Designing a minibinder against a Paracoccaceae flavin reductase

The target is a flavin reductase from the bacterial family Paracoccaceae, and the binder is a helical protein of 63 residues.

Target sequence: MDGAKDFQMTSFLPGPGSERLLRDALGLFGTGVTVVTAQGPDGPVAITANSFSSVSLSPALVLWSVDLNSDRCPIFREAKFTAIHVMSHDQANLALRFAKNGNDFDAVDWTRSDTGVPLLNGCLSRFECETFADHPGGDHRILVSQVLRVTRSDMDPLLFAKGRFGRFVKND

Starting binder sequence: VSEDYEDYEDVIEDIVDEADPSFSDDEIEELVLDYFRNGNGLLYLNIAYRLSELIREVLERRR

The two are predicted to dock like this:
């Protein structure tokens, strides 16, 4: 047996009727998982996102994007201060909780920063941020934030690809 | 049991009560998308296919 696999690539144009194909293709890109928090008018609010990226070291800038169709979008667009939490490998359930319900802080281990932002405990790292810019991104807004404080731990990251949560495994 | 299943177990349990074995795969996906519609769209769009497969598997066991 030659051992070769049949490596085929497929193509499509994004647009009406191929939205599922586009979302599936985007899901092939492996990411970490974040939970972003802000103070809302009725209490702490969180949202789970996997669009986090570094932007700049000087000034220290990061970004993520928020869906315009989310009821939580105005809260994050209007917040002066946020916290971005990089989730640890054992926090998939917490990430899914905030994907569904951004107000469900019952039995969650959290505290409040000096600027009033909800801070989750137990994550791999946390970036306390101040809003820097808000750019159009189609059906999302691209939120750029300046990092004010970094907190980190020795945990392993929660990874996400192909609709699946995982953890980092070194190549042999 | 798949490790994926354990990560999603609570979500699957919530969604499966709204479905039955006669649902098409598209109908199951609509339930998943609706479950997360108030969240951040890029994330739940990436999970819809895998969750729909797992929910189908649970529904087949309930026959």
């Amino acid at each position: 047996m030659d051992g070769a696999k049949d490596f085929q690539m497929t193509s499509f144009l994004p647009g009406p009727g191929s939205e599922r194909l586009l979302r599936d293709a985007l899901g092939l890109f492996g990411t970490g998982v974040t939970v972003v928090t802000a103070q809302g008018p009725d209490g702490p609010v969180a949202i789970t996102a996997n669009s986090f990226s570094s932007v700049s070291l000087s000034p220290a800038l990061v970004l993520w994007s928020v869906d315009l169709n989310s009821d939580r979008c105005p809260i994050f667009r209007e917040a002066k201060f946020t916290a971005i939490h990089v989730m640890s490998h054992d926090q998939a359930n917490l990430a899914l909780r905030f994907a569904k319900n951004g107000n469900d802080f019952d039995a969650v281990d959290w505290t409040r920063s000096d600027t009033g932002v909800p801070l989750l405990n137990g994550c791999l790292s946390r970036f306390e941020c101040e809003t820097f810019a808000d750019h159009p991104g189609g059906d999302h807004r691209i939120l750029v934030s300046q990092v004010l404080r970094v907190t980190r731990s020795d945990m392993d990251p929660l990874l996400f690809a192909k609709g699946r949560f995982g953890r980092f495994v070194k190549n042999d | 049991v798949s490790e994926d299943y354990e990560d999603y177990e609570d979500v699957i349990e919530d969604i499966v009560d709204e479905a039955d074995p006669s649902f098409s795969d598209d109908e199951i996906e609509e339930l998943v998308l609706d479950y997360f519609r108030n969240g951040n769209g890029l994330l739940y769009l990436n999970i819809a296919y895998r969750l729909s497969e797992l929910i189908r598997e649970v529904l087949e066991r309930r026959r």

The target's site includes a nonpolar patch formed by L96, A99, F160 and F165, a polar stretch from S65 to R72, and the basic residues R20, R23, K100 and R164. All structures and binding outcomes here are computed predictions, and none has been measured in an experiment. Each step makes one or two substitutions in the best design so far, called the parent sequence, and is compared with it.

The first step combines N46Q and A48Y, and the variant ranks lower. In the parent sequence, binder N46 rests against target F160, while A48 has no lasting contact. Both new side chains are larger and may be hard to accommodate, but the variant cannot be placed reliably on the target, so the cause is uncertain.

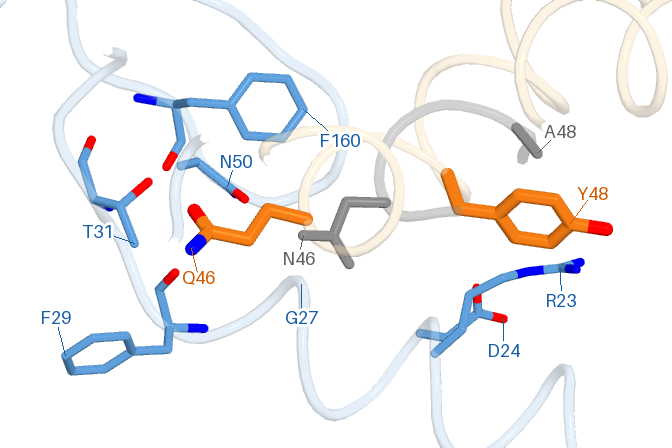
N46Q and A48Y laid onto the earlier pose near target R23, G27, N50 and F160, with old side chains gray, new ones orange and target residues blue. The close-ups each come from a single predicted structure, whose polar contacts are dashed; the text counts only contacts that most of the models share.

L43F, in the binder's third helix, ranks far higher. The leucine touches target T48, N50 and F160. Phenylalanine keeps these neighbors and also reaches A99 and F165, suggesting that its broad ring fills a largely nonpolar pocket that leucine leaves partly empty. This variant becomes the parent sequence.

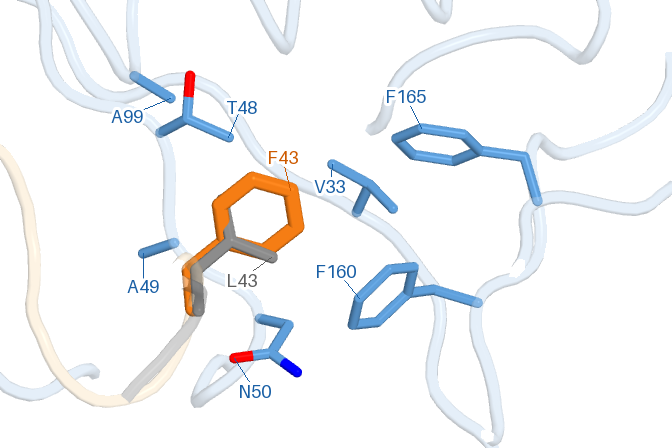
L43F among target T48, N50, A99, F160 and F165.

With F36P and R50T together, the design ranks far lower. Binder F36 had covered target A99 and K100, and R50 had lain against G163, near the like-charged R164. No dependable pose emerges for the variant. Proline removes an aromatic surface and may distort the second helix, though its effect cannot be separated from that of the threonine.

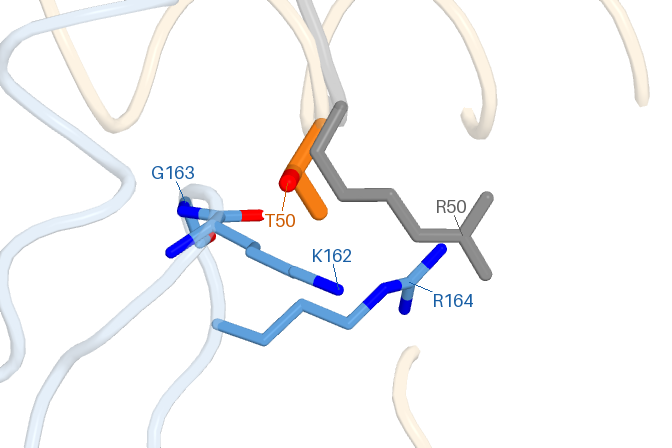
R50T beside target K162, G163 and R164.

The next step, L33F with F36Y, ranks lower. Binder residue 33 only grazes target R23 in either form, and tyrosine meets A99 and K100 just as phenylalanine did. These contacts do not explain the decline, and the parent sequence stands.

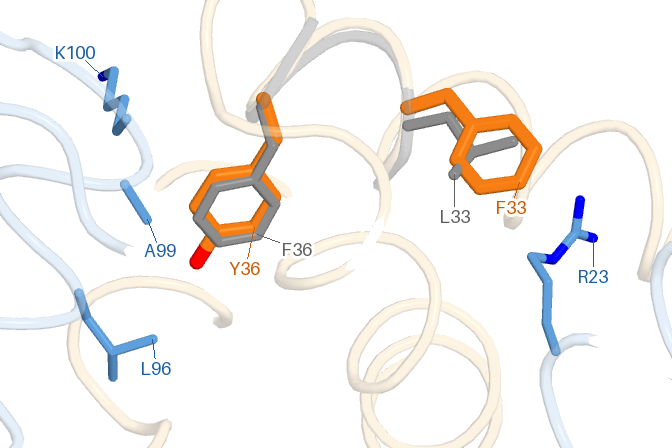
L33F and F36Y with target R23, L96, A99 and K100.

Pairing D7A with Y35E gives a design that ranks far lower. Binder residue 7 still touches target F165. Residue 35 stays against target K100 and now forms a salt bridge with it, as does binder D14. Exposed salt bridges often contribute little, and these may not repay the loss of the tyrosine ring, although D7A could also be responsible.

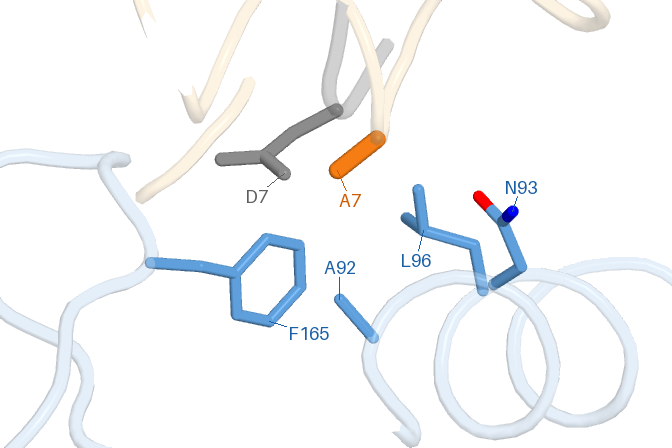
D7A near target A92, N93, L96 and F165.

Y49K ranks higher and is carried forward. The tyrosine, in the third helix, brushes target R20 and D24, whereas lysine brushes only D24. A positive charge near that aspartate is a plausible advantage, even though no salt bridge appears.

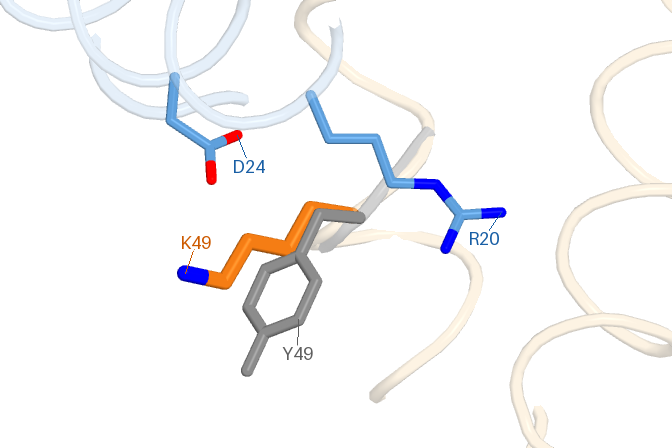
Y49K near target R20 and D24.

N38D and L45G, made together, also rank higher. In the binder's loop, D38 preserves the asparagine's backbone hydrogen bonds to target S70 and R72. It adds a salt bridge to R72 and a hydrogen bond to the backbone of D71, despite that residue's like charge. Glycine gives up most of the leucine's contact with target R23, perhaps letting the third helix settle closer: binder F43 now reaches V33, and N46 touches G27 and bonds to the backbone of R23, although I47 leaves G163. Both substitutions join the parent sequence, with their separate contributions unknown.

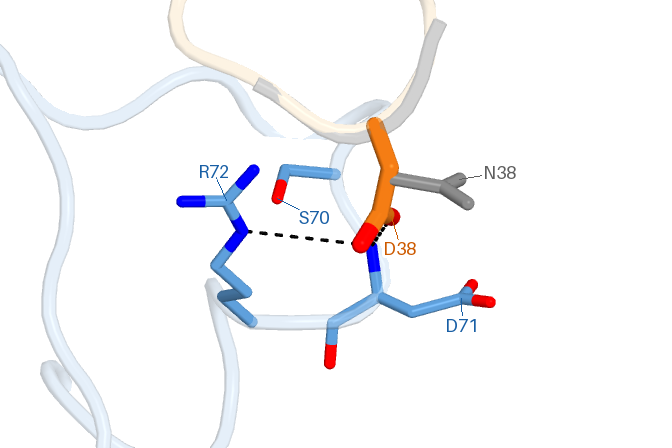
N38D beside target S70, D71 and R72.

The combination of F43W and K49E ranks lower. Tryptophan gains target L96 but loses V33, and binder N46 loses a hydrogen bond to target N50. Glutamate brings a negative charge close to target D24. A poorer fit in the pocket, charge repulsion or both could account for the result.

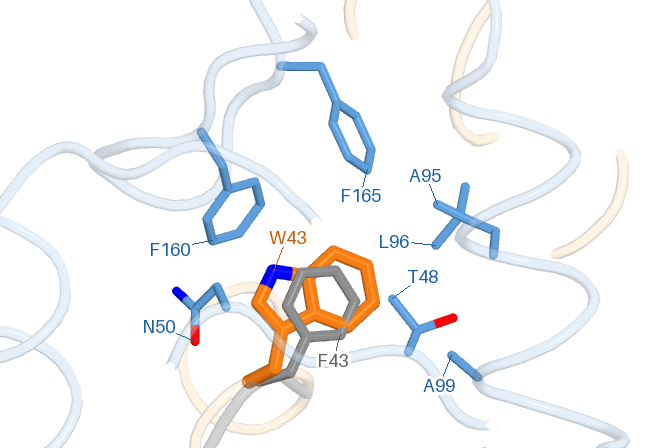
F43W among target T48, N50, L96, A99, F160 and F165.

For N46S with K49H, the rank is about the same. Serine retains target F160 but loses the asparagine's contact with G27 and its hydrogen bonds to R23 and N50. Histidine meanwhile lies against target D24 and hydrogen bonds to it. The loss and gain may cancel, and neither substitution is kept.

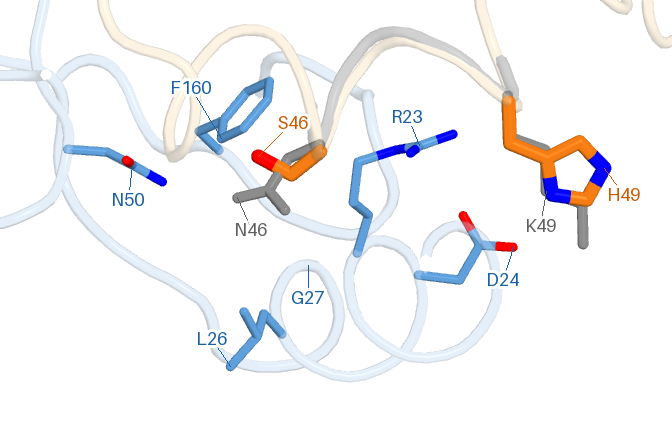
N46S and K49H with target R23, D24, G27, N50 and F160.

D26E leaves the rank essentially unchanged. The aspartate, in the second helix, forms a salt bridge with target R20, which the longer glutamate merely skims. That particular bridge therefore seems dispensable, at least while the negative charge remains. The parent sequence keeps D26.

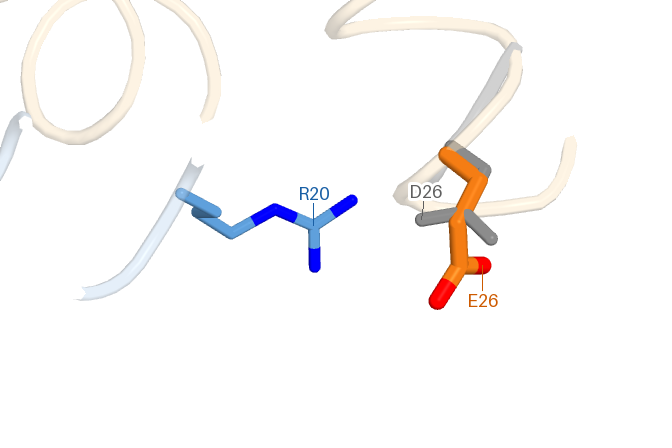
D26E near target R20.

I47M ranks about level with the parent sequence. The isoleucine sits against target F160, and the longer, more flexible methionine extends to L96 as well. The added nonpolar contact brings no clear predicted benefit, so the substitution is set aside.

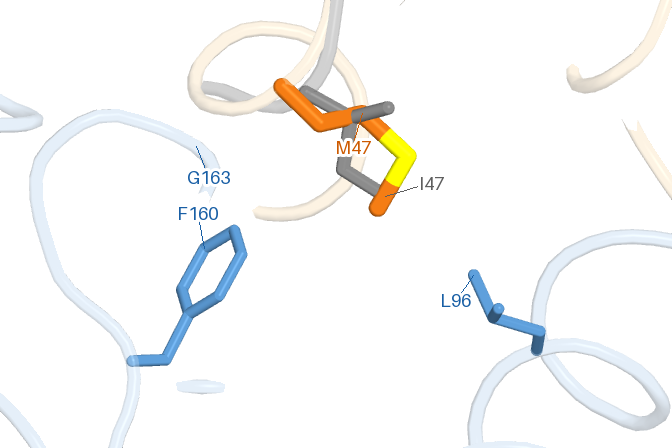
I47M with target L96, F160 and G163.

When V1M and I47M are made together, the design ranks higher, and both are adopted. Binder M47 again spans target L96 and F160. Binder N46 trades its hydrogen bonds to R23 and N50 for a backbone-to-backbone bond with target G163. Since I47M alone was neutral, the gain appears to depend on V1M. Yet residue 1 has no persistent contact with the target in either form, so its role is unexplained.

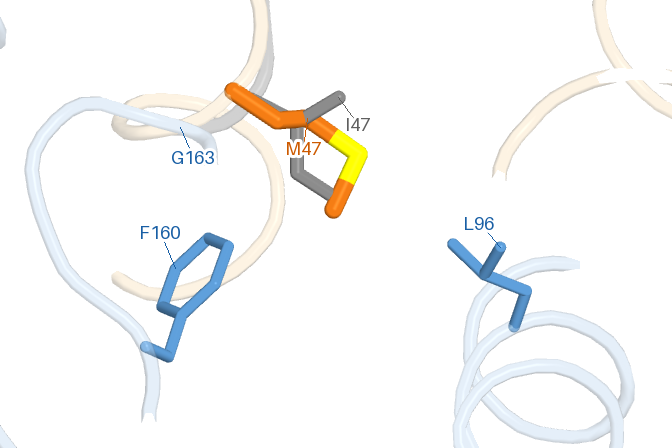
I47M, in the variant also carrying V1M, with target L96, F160 and G163.

Y35D with N40T ranks far lower. Aspartate replaces the tyrosine's close contact and backbone hydrogen bond to target K100 with a salt bridge. In the binder's loop, N40 had touched target I47 and bonded to the backbones of T48, S65 and D67, while the shorter, branched threonine makes only glancing contacts. The first helix also shifts from target G163, R164 and F165 toward A92 and N93. The lost loop bonds are a likely cost, but this is also the second decline in which Y35 becomes acidic.

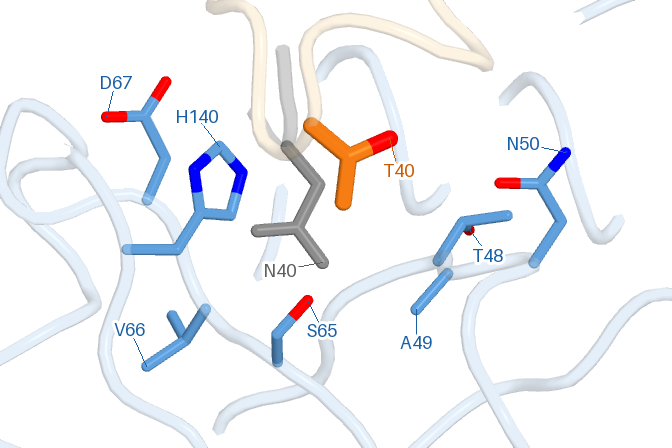
N40T near target T48, A49, N50, S65, D67 and H140.

The step combining D7E and F43W ranks far lower. Binder residue 7 remains against target F165, and tryptophan again exchanges V33 for L96. Binder F36 loses target L96, and N46 loses both F160 and its bond to G163. Both tryptophan variants thus disturb neighboring contacts, suggesting that the ring is too large, though it is never tested alone.

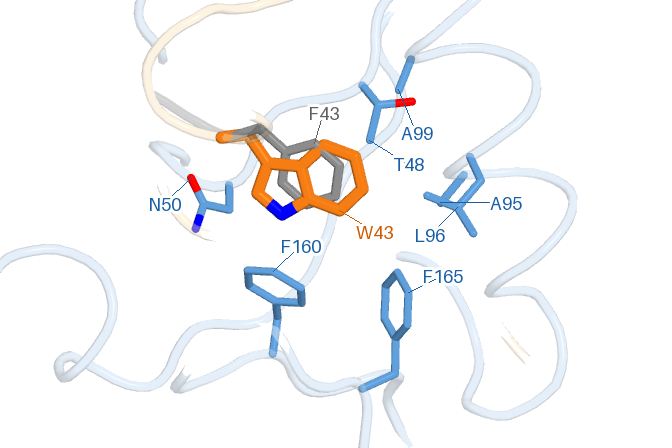
F43W, in the variant also carrying D7E, among target T48, N50, L96, A99, F160 and F165.

D26R and E29D together rank lower. Arginine abandons the salt bridge from binder position 26 to target R20. Binder E29 had bridged both R20 and R23, but the shorter aspartate reaches only R23. Target R20 thus loses its acidic partners, which probably weakens the predicted binding.

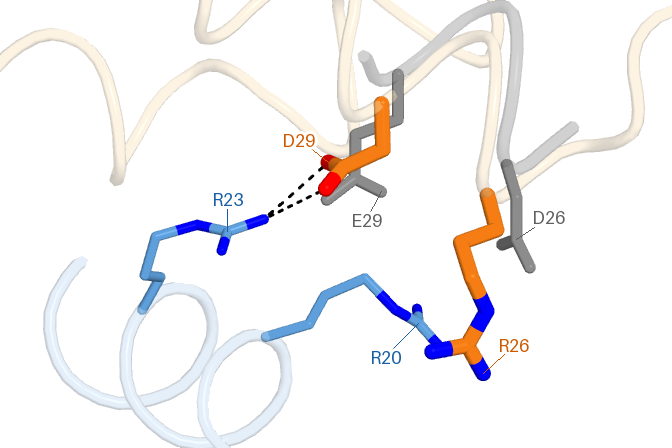
D26R and E29D facing target R20 and R23.

On its own, E29L ranks lower. Leucine still lies against target R20 but cannot form the glutamate's salt bridges to R20 and R23. The backbone bonds from binder Y35 to K100 and from N46 to G163 also disappear, while N46 regains its earlier partners. This single substitution supports a role for negative charge at position 29.

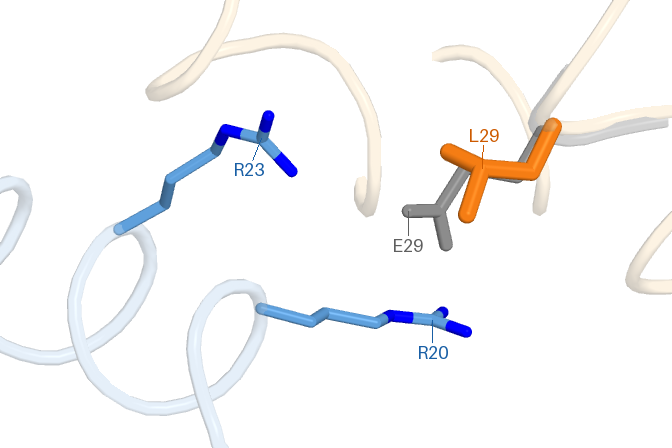
E29L facing target R20 and R23.

G45F with M47Q ranks far lower. The glycine had been at the edge of target R23, but phenylalanine lands against A95, F160 and F165, indicating a changed pose. Polar glutamine loses the methionine's contacts with L96 and F160. Binder D4 also leaves target R164, and the bridge from D26 to R20 breaks. The new bulk may displace the helix just as a nonpolar contact is removed.

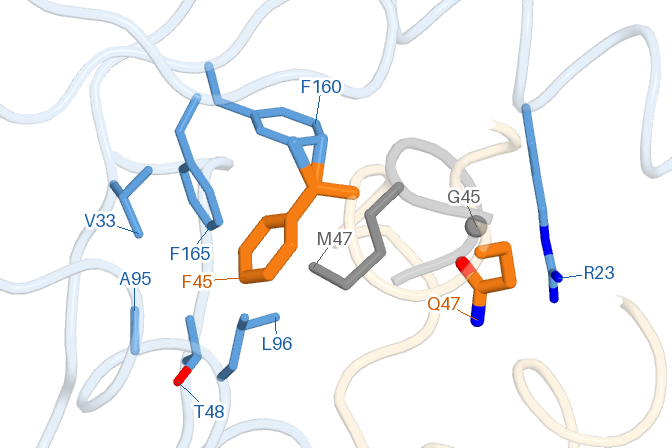
G45F and M47Q, with the old binder laid onto the new pose, near target R23, A95, L96, F160 and F165.

The best design overall is the parent sequence carrying V1M, N38D, L43F, L45G, I47M and Y49K. It ranks far higher than the start, and its interface is predicted with confidence.

Final binder sequence: MSEDYEDYEDVIEDIVDEADPSFSDDEIEELVLDYFRDGNGLFYGNMAKRLSELIREVLERRR

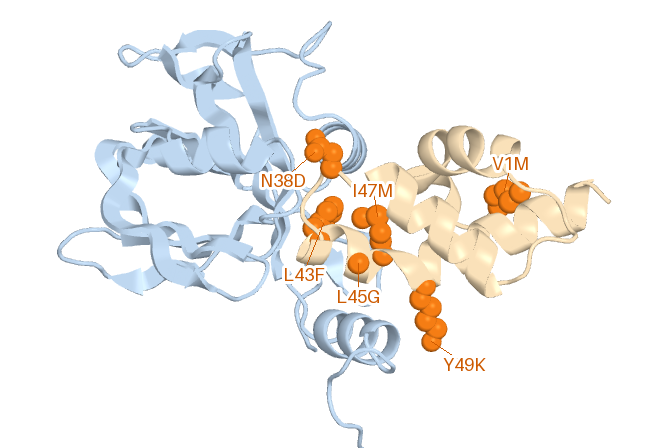
The final complex, with the target pale blue, the binder pale orange and side chains that differ from the start shown as orange spheres.

The predictions favor a binder that fills the target's pocket around T48, A99, F160 and F165 with phenylalanine at position 43, the clearest single gain. Around it, binder Y8, F36 and M47 cover target L96, and Y35 lies along K100. In the loop, the favored design has asparagine at 40 to bond with the target's backbone and aspartate at 38 to meet R72, together with glycine at 45 in the following helix. At the edge, the predictions prefer glutamate at 29 facing R20 and R23, and lysine over tyrosine at 49 near D24.

They disfavor a nonpolar replacement for E29. On the weaker evidence of paired substitutions, they also argue against tryptophan at 43, proline at 36, threonine at 40, bulk at 45, glutamine at 47 and acidic residues at 35 or 49.